Changing side chains on a minibinder for alkylmercury lyase

The target is an alkylmercury lyase from Actinomycetes, or possibly one domain of it. The site lies almost entirely in loops, where small and nonpolar residues sit among a few charged ones. The binder is a helical minibinder of 91 residues.

Target sequence: MRIEILTIDGCPNGSAAERAVRHALSELGLETEPAVRVIRTPAEAAATAFAGSPTVLVDGVDAVPGSAPIQDLACRVYRTADGPSGHPSAEMLVPALRAALGS

Starting binder sequence: GKVEEESLKLIEELKKKLKENASSKELNKILSGMELRSAWIEGMPFKDENDLFSLVRRVRRAIFHEKDIKKAEEFLEKAEKKAKEKLKENQ

A model of the two together, with the target as the first chain:
């Protein structure tokens, strides 16, 4: 299982996304280390499933469905149980992590 | 209410920073705050091209992709007008 957090400079929510990822991993008893990757160009964004900063990838796939990949270097807004947020909640990440375990 | 007032403050801050030729990092921080608050005001997903979220995203594109500050300022004025309308609606 490979976990990546795709960010851009100036979008402030990378650390919060990392904390959410680590919280979801802890709830599942996983010790996987997430990697942070900074996206600097539209070409880099287009080469991944980047959908705005932060994007969490599990084995190269966006862990939070519902947003299309984008080439624009933009900050992402997530719909969480507590309303719009600049990062995913741990609860939103658990289904993708659990599915990757069952592979 | 409070989220609309904060959005208007960020719009004014962005107008100032555009005139000062602020760094991409500073502009992204303000735009991130505007995008988040516009999502609270309008809901998600995008409803039309003229909702507050879509207008803020057009400002971002004008600044960073199109490199057209005049266009960015035009969309920012539209965003300001929309935010003021939402403030009146949500008082």
């Amino acid at each position: 299982m490979r976990i990546e957090i795709l960010t851009i400079d100036g979008c402030p929510n990378g650390s919060a996304a990392e904390r959410a990822v680590r919280h979801a991993l802890s709830e599942l008893g996983l010790e996987t280390e997430p990697a942070v990757r900074v996206i600097r160009t539209p070409a880099e964004a287009a080469a991944t499933a980047f959908a705005g900063s932060p994007t969490v990838l599990v084995d190269g796939v966006d862990a939070v469905p519902g947003s299309a990949p984008i080439q624009d270097l933009a900050c992402r807004v997530y719909r969480t149980a507590d309303g719009p947020s600049g990062h995913p909640s741990a609860e939103m990440l658990v289904p993708a992590l659990r599915a990757a375990l069952g592979s | 209410g409070k989220v609309e007032e904060e959005s208007l403050k960020l719009i004014e801050e962005l107008k100032k920073k555009l005139k000062e030729n602020a760094s991409s990092k500073e502009l992204n921080k303000i735009l991130s705050g505007m995008e988040l608050r516009s999502a609270w005001i309008e809901g998600m997903p995008f409803k039309d091209e003229n909702d507050l979220f879509s207008l803020v995203r057009r400002v971002r594109r004008a600044i960073f992709h199109e490199k057209d500050i005049k266009k960015a300022e035009e969309f920012l004025e539209k965003a300001e007008k929309k935010a003021k309308e939402k403030l009146k609606e949500n008082q």

Every structure and effect described here comes from computer prediction, not from measurement.

At the start, the binder's second helix runs from the target's D9 and G10, past P12 and C75, to P84. The binder loop that follows meets the target's V77 and R79, and the third helix faces target residues D72, A74 and C75. Each mutant is built on the best design so far and compared with it.

The mutant K25→R is expected to be a stronger binder. The original lysine, in the second helix, rests against the target's G10. Arginine keeps that contact and adds a salt bridge to the target's D9, probably because its broad charged tip meets the carboxylate more easily. The change is carried forward.

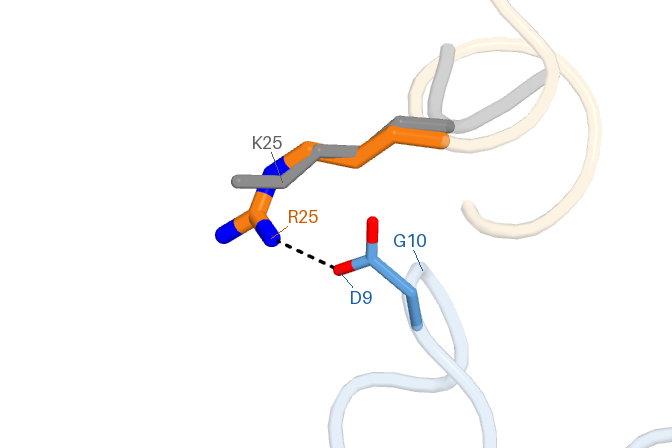
K25→R beside target D9 and G10, with the old side chain gray, the new one orange and target residues blue. Throughout, dashed lines are the polar contacts of just the one model drawn; the text counts only contacts that most of the models share.

Reversing that charge with R25→E is predicted to be harmful. The salt bridge to the target's D9 disappears, and glutamate only grazes G10. An acid is plausibly a poor neighbor for an aspartate, and arginine stays.

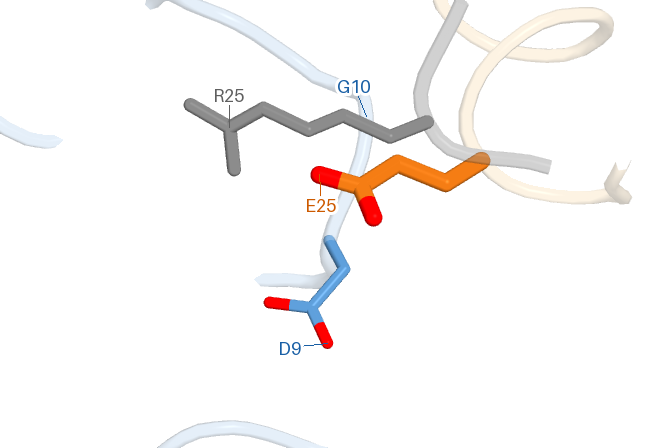
R25→E, shown with target D9 and G10.

K29→R is predicted to be harmless, though it brings no gain. One turn further along the second helix, lysine and arginine alike just brush the target's G10, so neither the charge nor the contact differs. Lysine is retained.

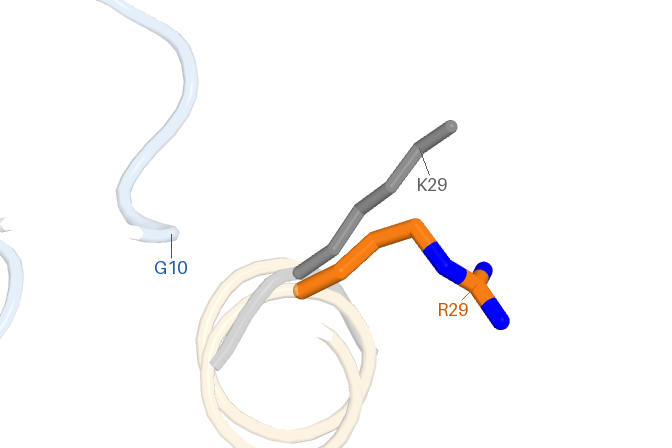
K29→R next to target G10.

The calculation strongly disfavors E35→R. This second-helix glutamate makes only glancing contact with the target's C75 and V77, yet with arginine the binder cannot be placed reliably. Those contacts do not explain so large an effect, and the change is dropped.

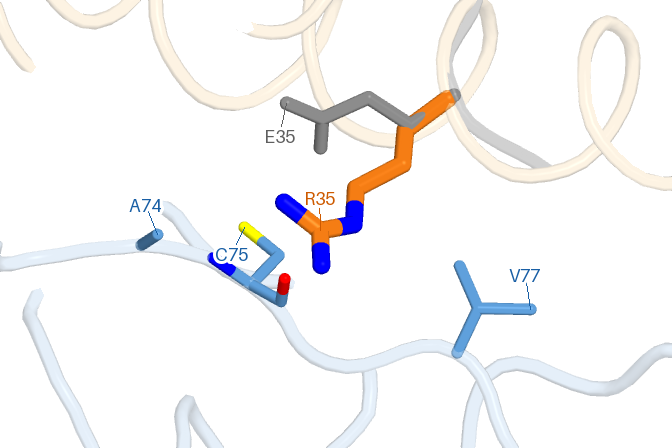
E35→R laid onto the earlier design's pose, with target A74, C75 and V77.

The double change R25→E + N28→H is favored by the calculation. In the second helix, position 25 gives up its salt bridge to the target's D9 but still lies against G10. Position 28 trades a hydrogen bond to the D9 backbone for packing against the target's I8, and also keeps G10. Since R25→E alone is disfavored, histidine appears to supply the gain, perhaps because its flat ring covers this loop better. The pair becomes part of the best design so far.

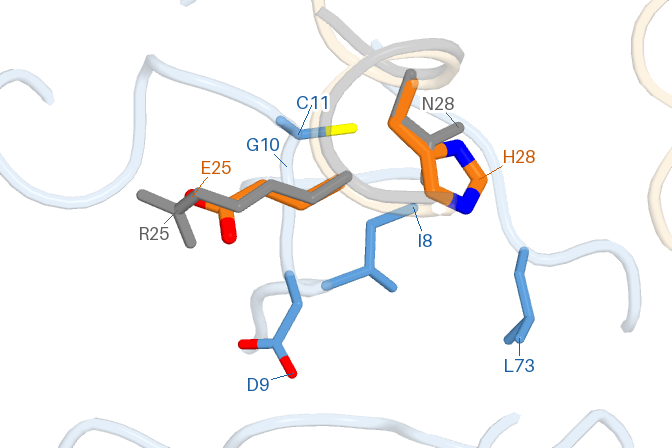
R25→E + N28→H among target I8, D9, G10, C11 and L73.

M44→E is expected to give a much weaker binder. From the binder's loop, methionine nestles against the target's V77, Y78, R79 and P84, while its backbone hydrogen-bonds to R79. The mutant has no dependable modelled arrangement. Even with an arginine nearby, this largely nonpolar patch probably accommodates a carboxylate poorly.

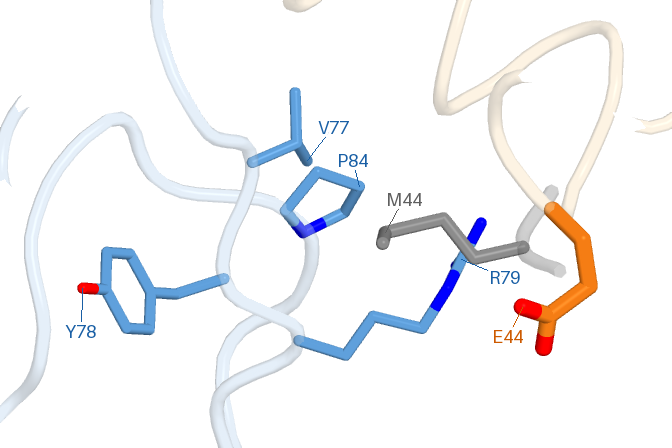
M44→E with target V77, Y78, R79 and P84.

W40→N + M44→F is predicted to be very harmful. The tryptophan, in the second helix, covers the target's G83 and P84 and donates a hydrogen bond to the P84 backbone. Asparagine is much smaller, while phenylalanine puts a rigid ring in place of the flexible methionine. The binder's position becomes uncertain, and either change could be responsible.

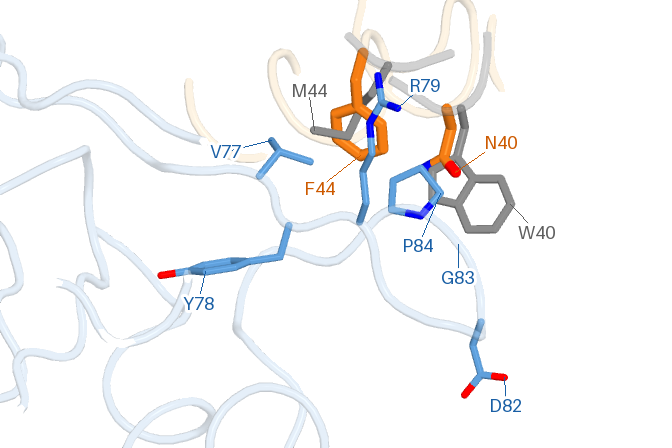
W40→N + M44→F near target V77, Y78, R79, G83 and P84.

With K29→A + R61→L, the design is strongly disfavored. The binder's K29 has little contact to lose, but R61, in the third helix, forms a salt bridge with the target's D72 that leucine cannot make. That loss is a reasonable suspect, although the changes come together and yield no trustworthy complex to inspect.

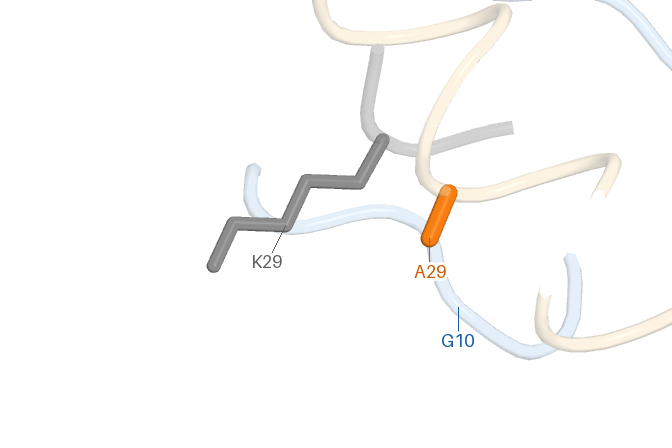
The K29→A change beside target G10.

A far weaker binder is expected from A39→M + W40→M. Both original residues press on the target's P84 from the second helix, and the mutant finds no clear placement. Methionine may crowd the space that alanine fills, and at position 40 it lacks tryptophan's ring and hydrogen bond donor. The two effects cannot be separated.

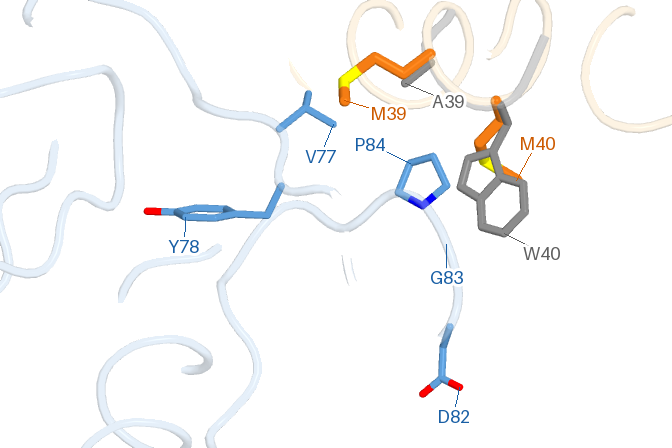
A39→M + W40→M laid onto the earlier design's pose, with target V77, Y78, D82, G83 and P84.

R61→D is disfavored by the calculation. The salt bridge to the target's D72 gives way to two negative charges close together, which presumably repel. Elsewhere, the binder's R57 gains contact with the target's I70, and the binder's M44 loses its backbone hydrogen bond to R79. Arginine is kept.

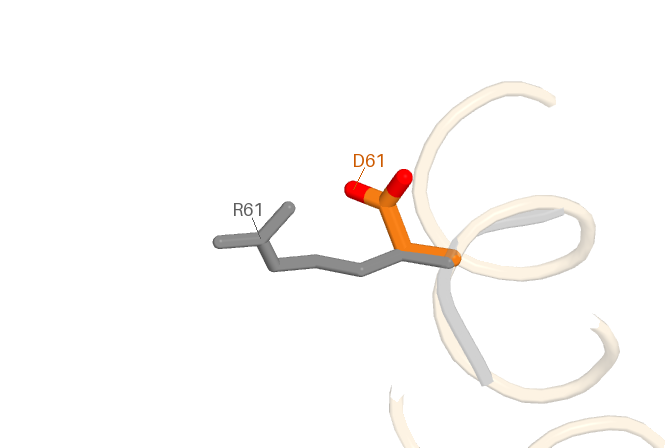
R61→D, with the old binder laid onto the new pose.

The pair H28→Q + L36→W is predicted to do considerable harm. In the second helix, it removes the ring that lies on the target's I8 and G10 and enlarges the leucine that fits against the target's P84 and S85. Lost packing or crowding could each contribute, but the modelled complex is too uncertain to say.

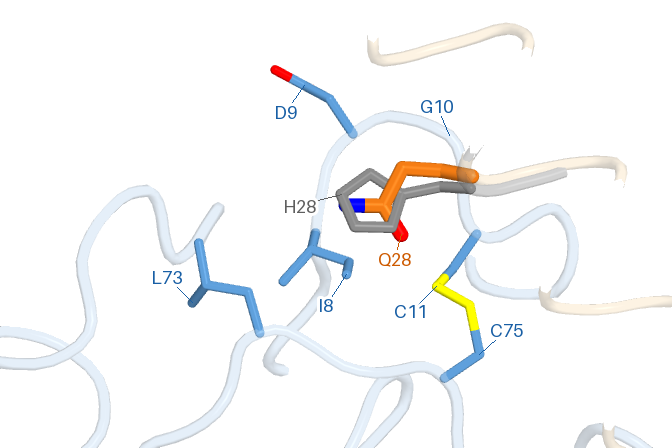
H28→Q laid onto the earlier design's pose, near target I8, D9, G10, C11, L73 and C75.

P45→E is expected to make a weaker binder. The proline, in the binder's loop, scarcely reaches the target's R79, whereas glutamate forms a salt bridge with it. The contacts therefore do not account for the result. One possibility is that proline's rigidity holds the loop in shape around M44, which may be worth more than an added charge pair.

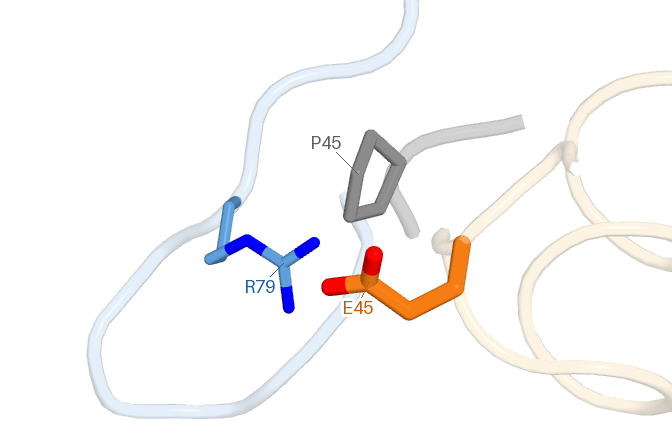
P45→E alongside target R79.

The calculation weighs heavily against R60→M. This third-helix arginine lies against the target's A74, and with methionine there the binder has no convincing position. Methionine can also pack, so the result suggests that arginine's charge or reach matters in a way this contact does not reveal.

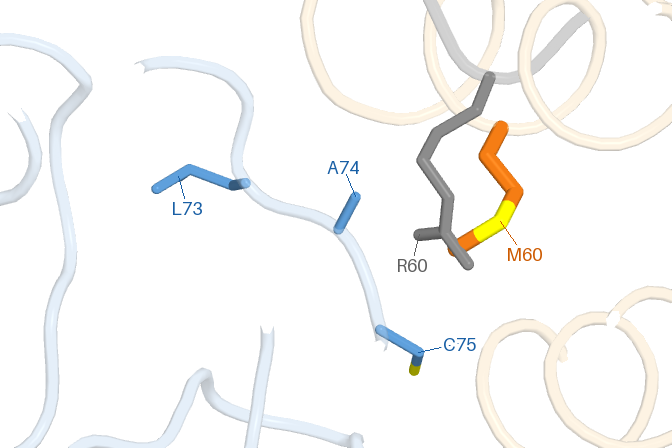
R60→M facing target L73, A74 and C75.

E25→D + E35→D is predicted to be highly harmful. Both second-helix residues keep their charge and shorten by one carbon. Beforehand, E25 rests on the target's G10 and E35 skims C75 and V77; afterward, the placement is unreliable. Shorter reach or aspartate's lower tendency to form helices might be the cause, at either position.

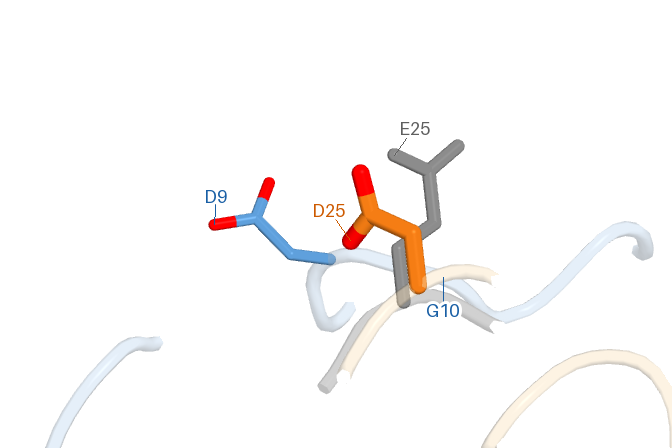
The E25→D change with target D9 and G10.

The mutant M44→G + H65→N is expected to bind far more weakly. Glycine removes the side chain that spans the target's V77, Y78, R79 and P84. Asparagine replaces a third-helix histidine that touches the target's D72 and hydrogen-bonds to the L73 backbone. No well-defined complex emerges, and the loss cannot be assigned to one change.

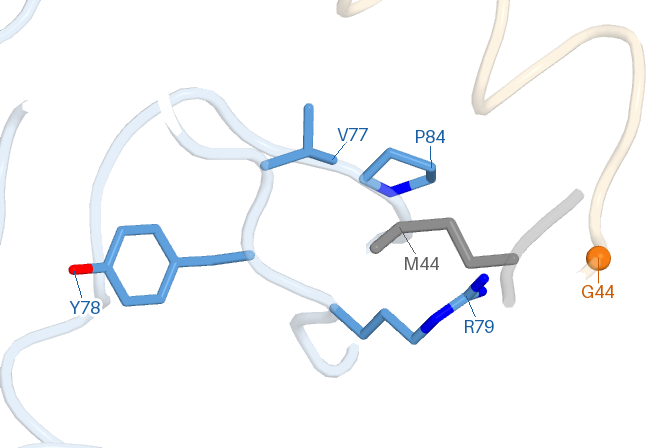
The M44→G change with target V77, Y78, R79 and P84.

R61→K is predicted to be harmful. Lysine preserves the positive charge but makes no lasting contact with the target, so the salt bridge to D72 is lost. Arginine's extra length and forked tip seem to be needed for this pairing, and R61 remains.

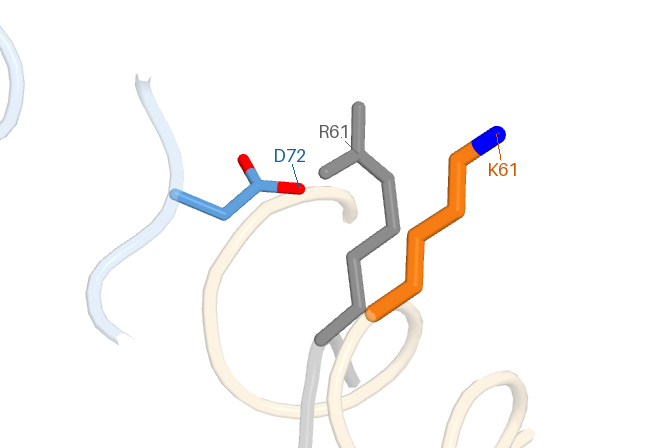
R61→K opposite target D72.

S32→A is predicted to be helpful. In the best design so far, this second-helix serine sits against the target's C75, while alanine contacts both C75 and P12. A small side chain without a hydroxyl probably suits these fairly nonpolar neighbors better. The change is carried forward.

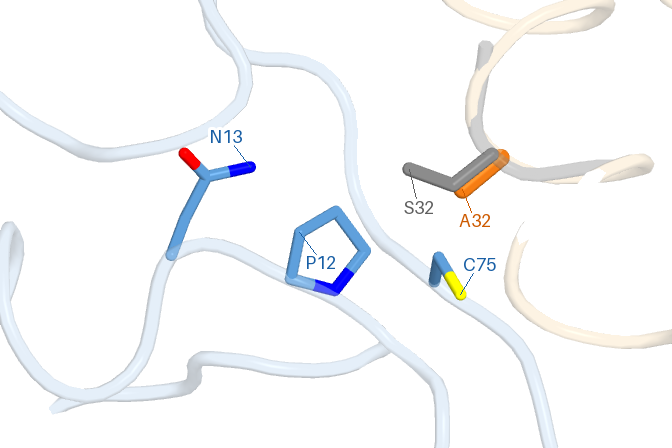
S32→A with target P12, N13 and C75.

K29→R + E35→M is strongly disfavored by the calculation. The binder's position 29 now shares a backbone-to-backbone hydrogen bond with the target's G10, which survives, and position 35 still only grazes C75 and V77. Elsewhere, the binder's R60 gains a salt bridge with the target's D72, and its H65 gains packing there. However, its M44 loses contact with Y78, and its R57 loses a hydrogen bond to the C75 backbone. Because K29→R alone appears harmless in an earlier design, E35→M is the likelier cause.

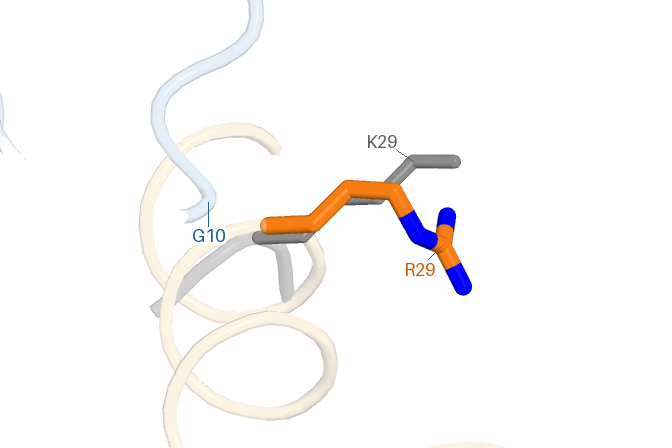
The K29→R change near target G10.

The best design overall carries K25→E + N28→H + S32→A and is expected to be a much stronger binder than the starting design, with a confidently predicted interface.

Final binder sequence: GKVEEESLKLIEELKKKLKENASSEELHKILAGMELRSAWIEGMPFKDENDLFSLVRRVRRAIFHEKDIKKAEEFLEKAEKKAKEKLKENQ

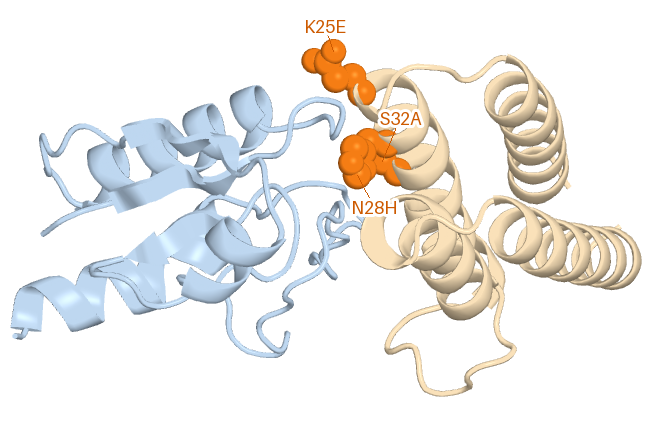
The whole final complex, with the target pale blue, the binder pale orange and the side chains of K25→E + N28→H + S32→A as orange spheres.

For this target, the predictions favor a binder that packs closely against its loops. On the second helix, that means histidine at 28 against the target's I8, G10, C11 and L73, and a small nonpolar alanine at 32 against P12 and C75. They favor keeping the binder's L36, A39 and W40 around the target's P84, although these are changed only in pairs. In the binder's loop they favor a flexible, nonpolar methionine at 44, followed by proline. On the third helix, arginines at 60 and 61 are preferred, the latter paired with the target's D72, while the untested R57 hydrogen-bonds to the C75 backbone.

The binder's E25 need not be ideal: it sits near the like charge of the target's D9, and arginine, favored there earlier, is never tried with H28. The predictions argue against putting an acid at binder positions 44, 45 or 61, treating lysine as a substitute for R61, or replacing E35, however slight its contact with the target looks.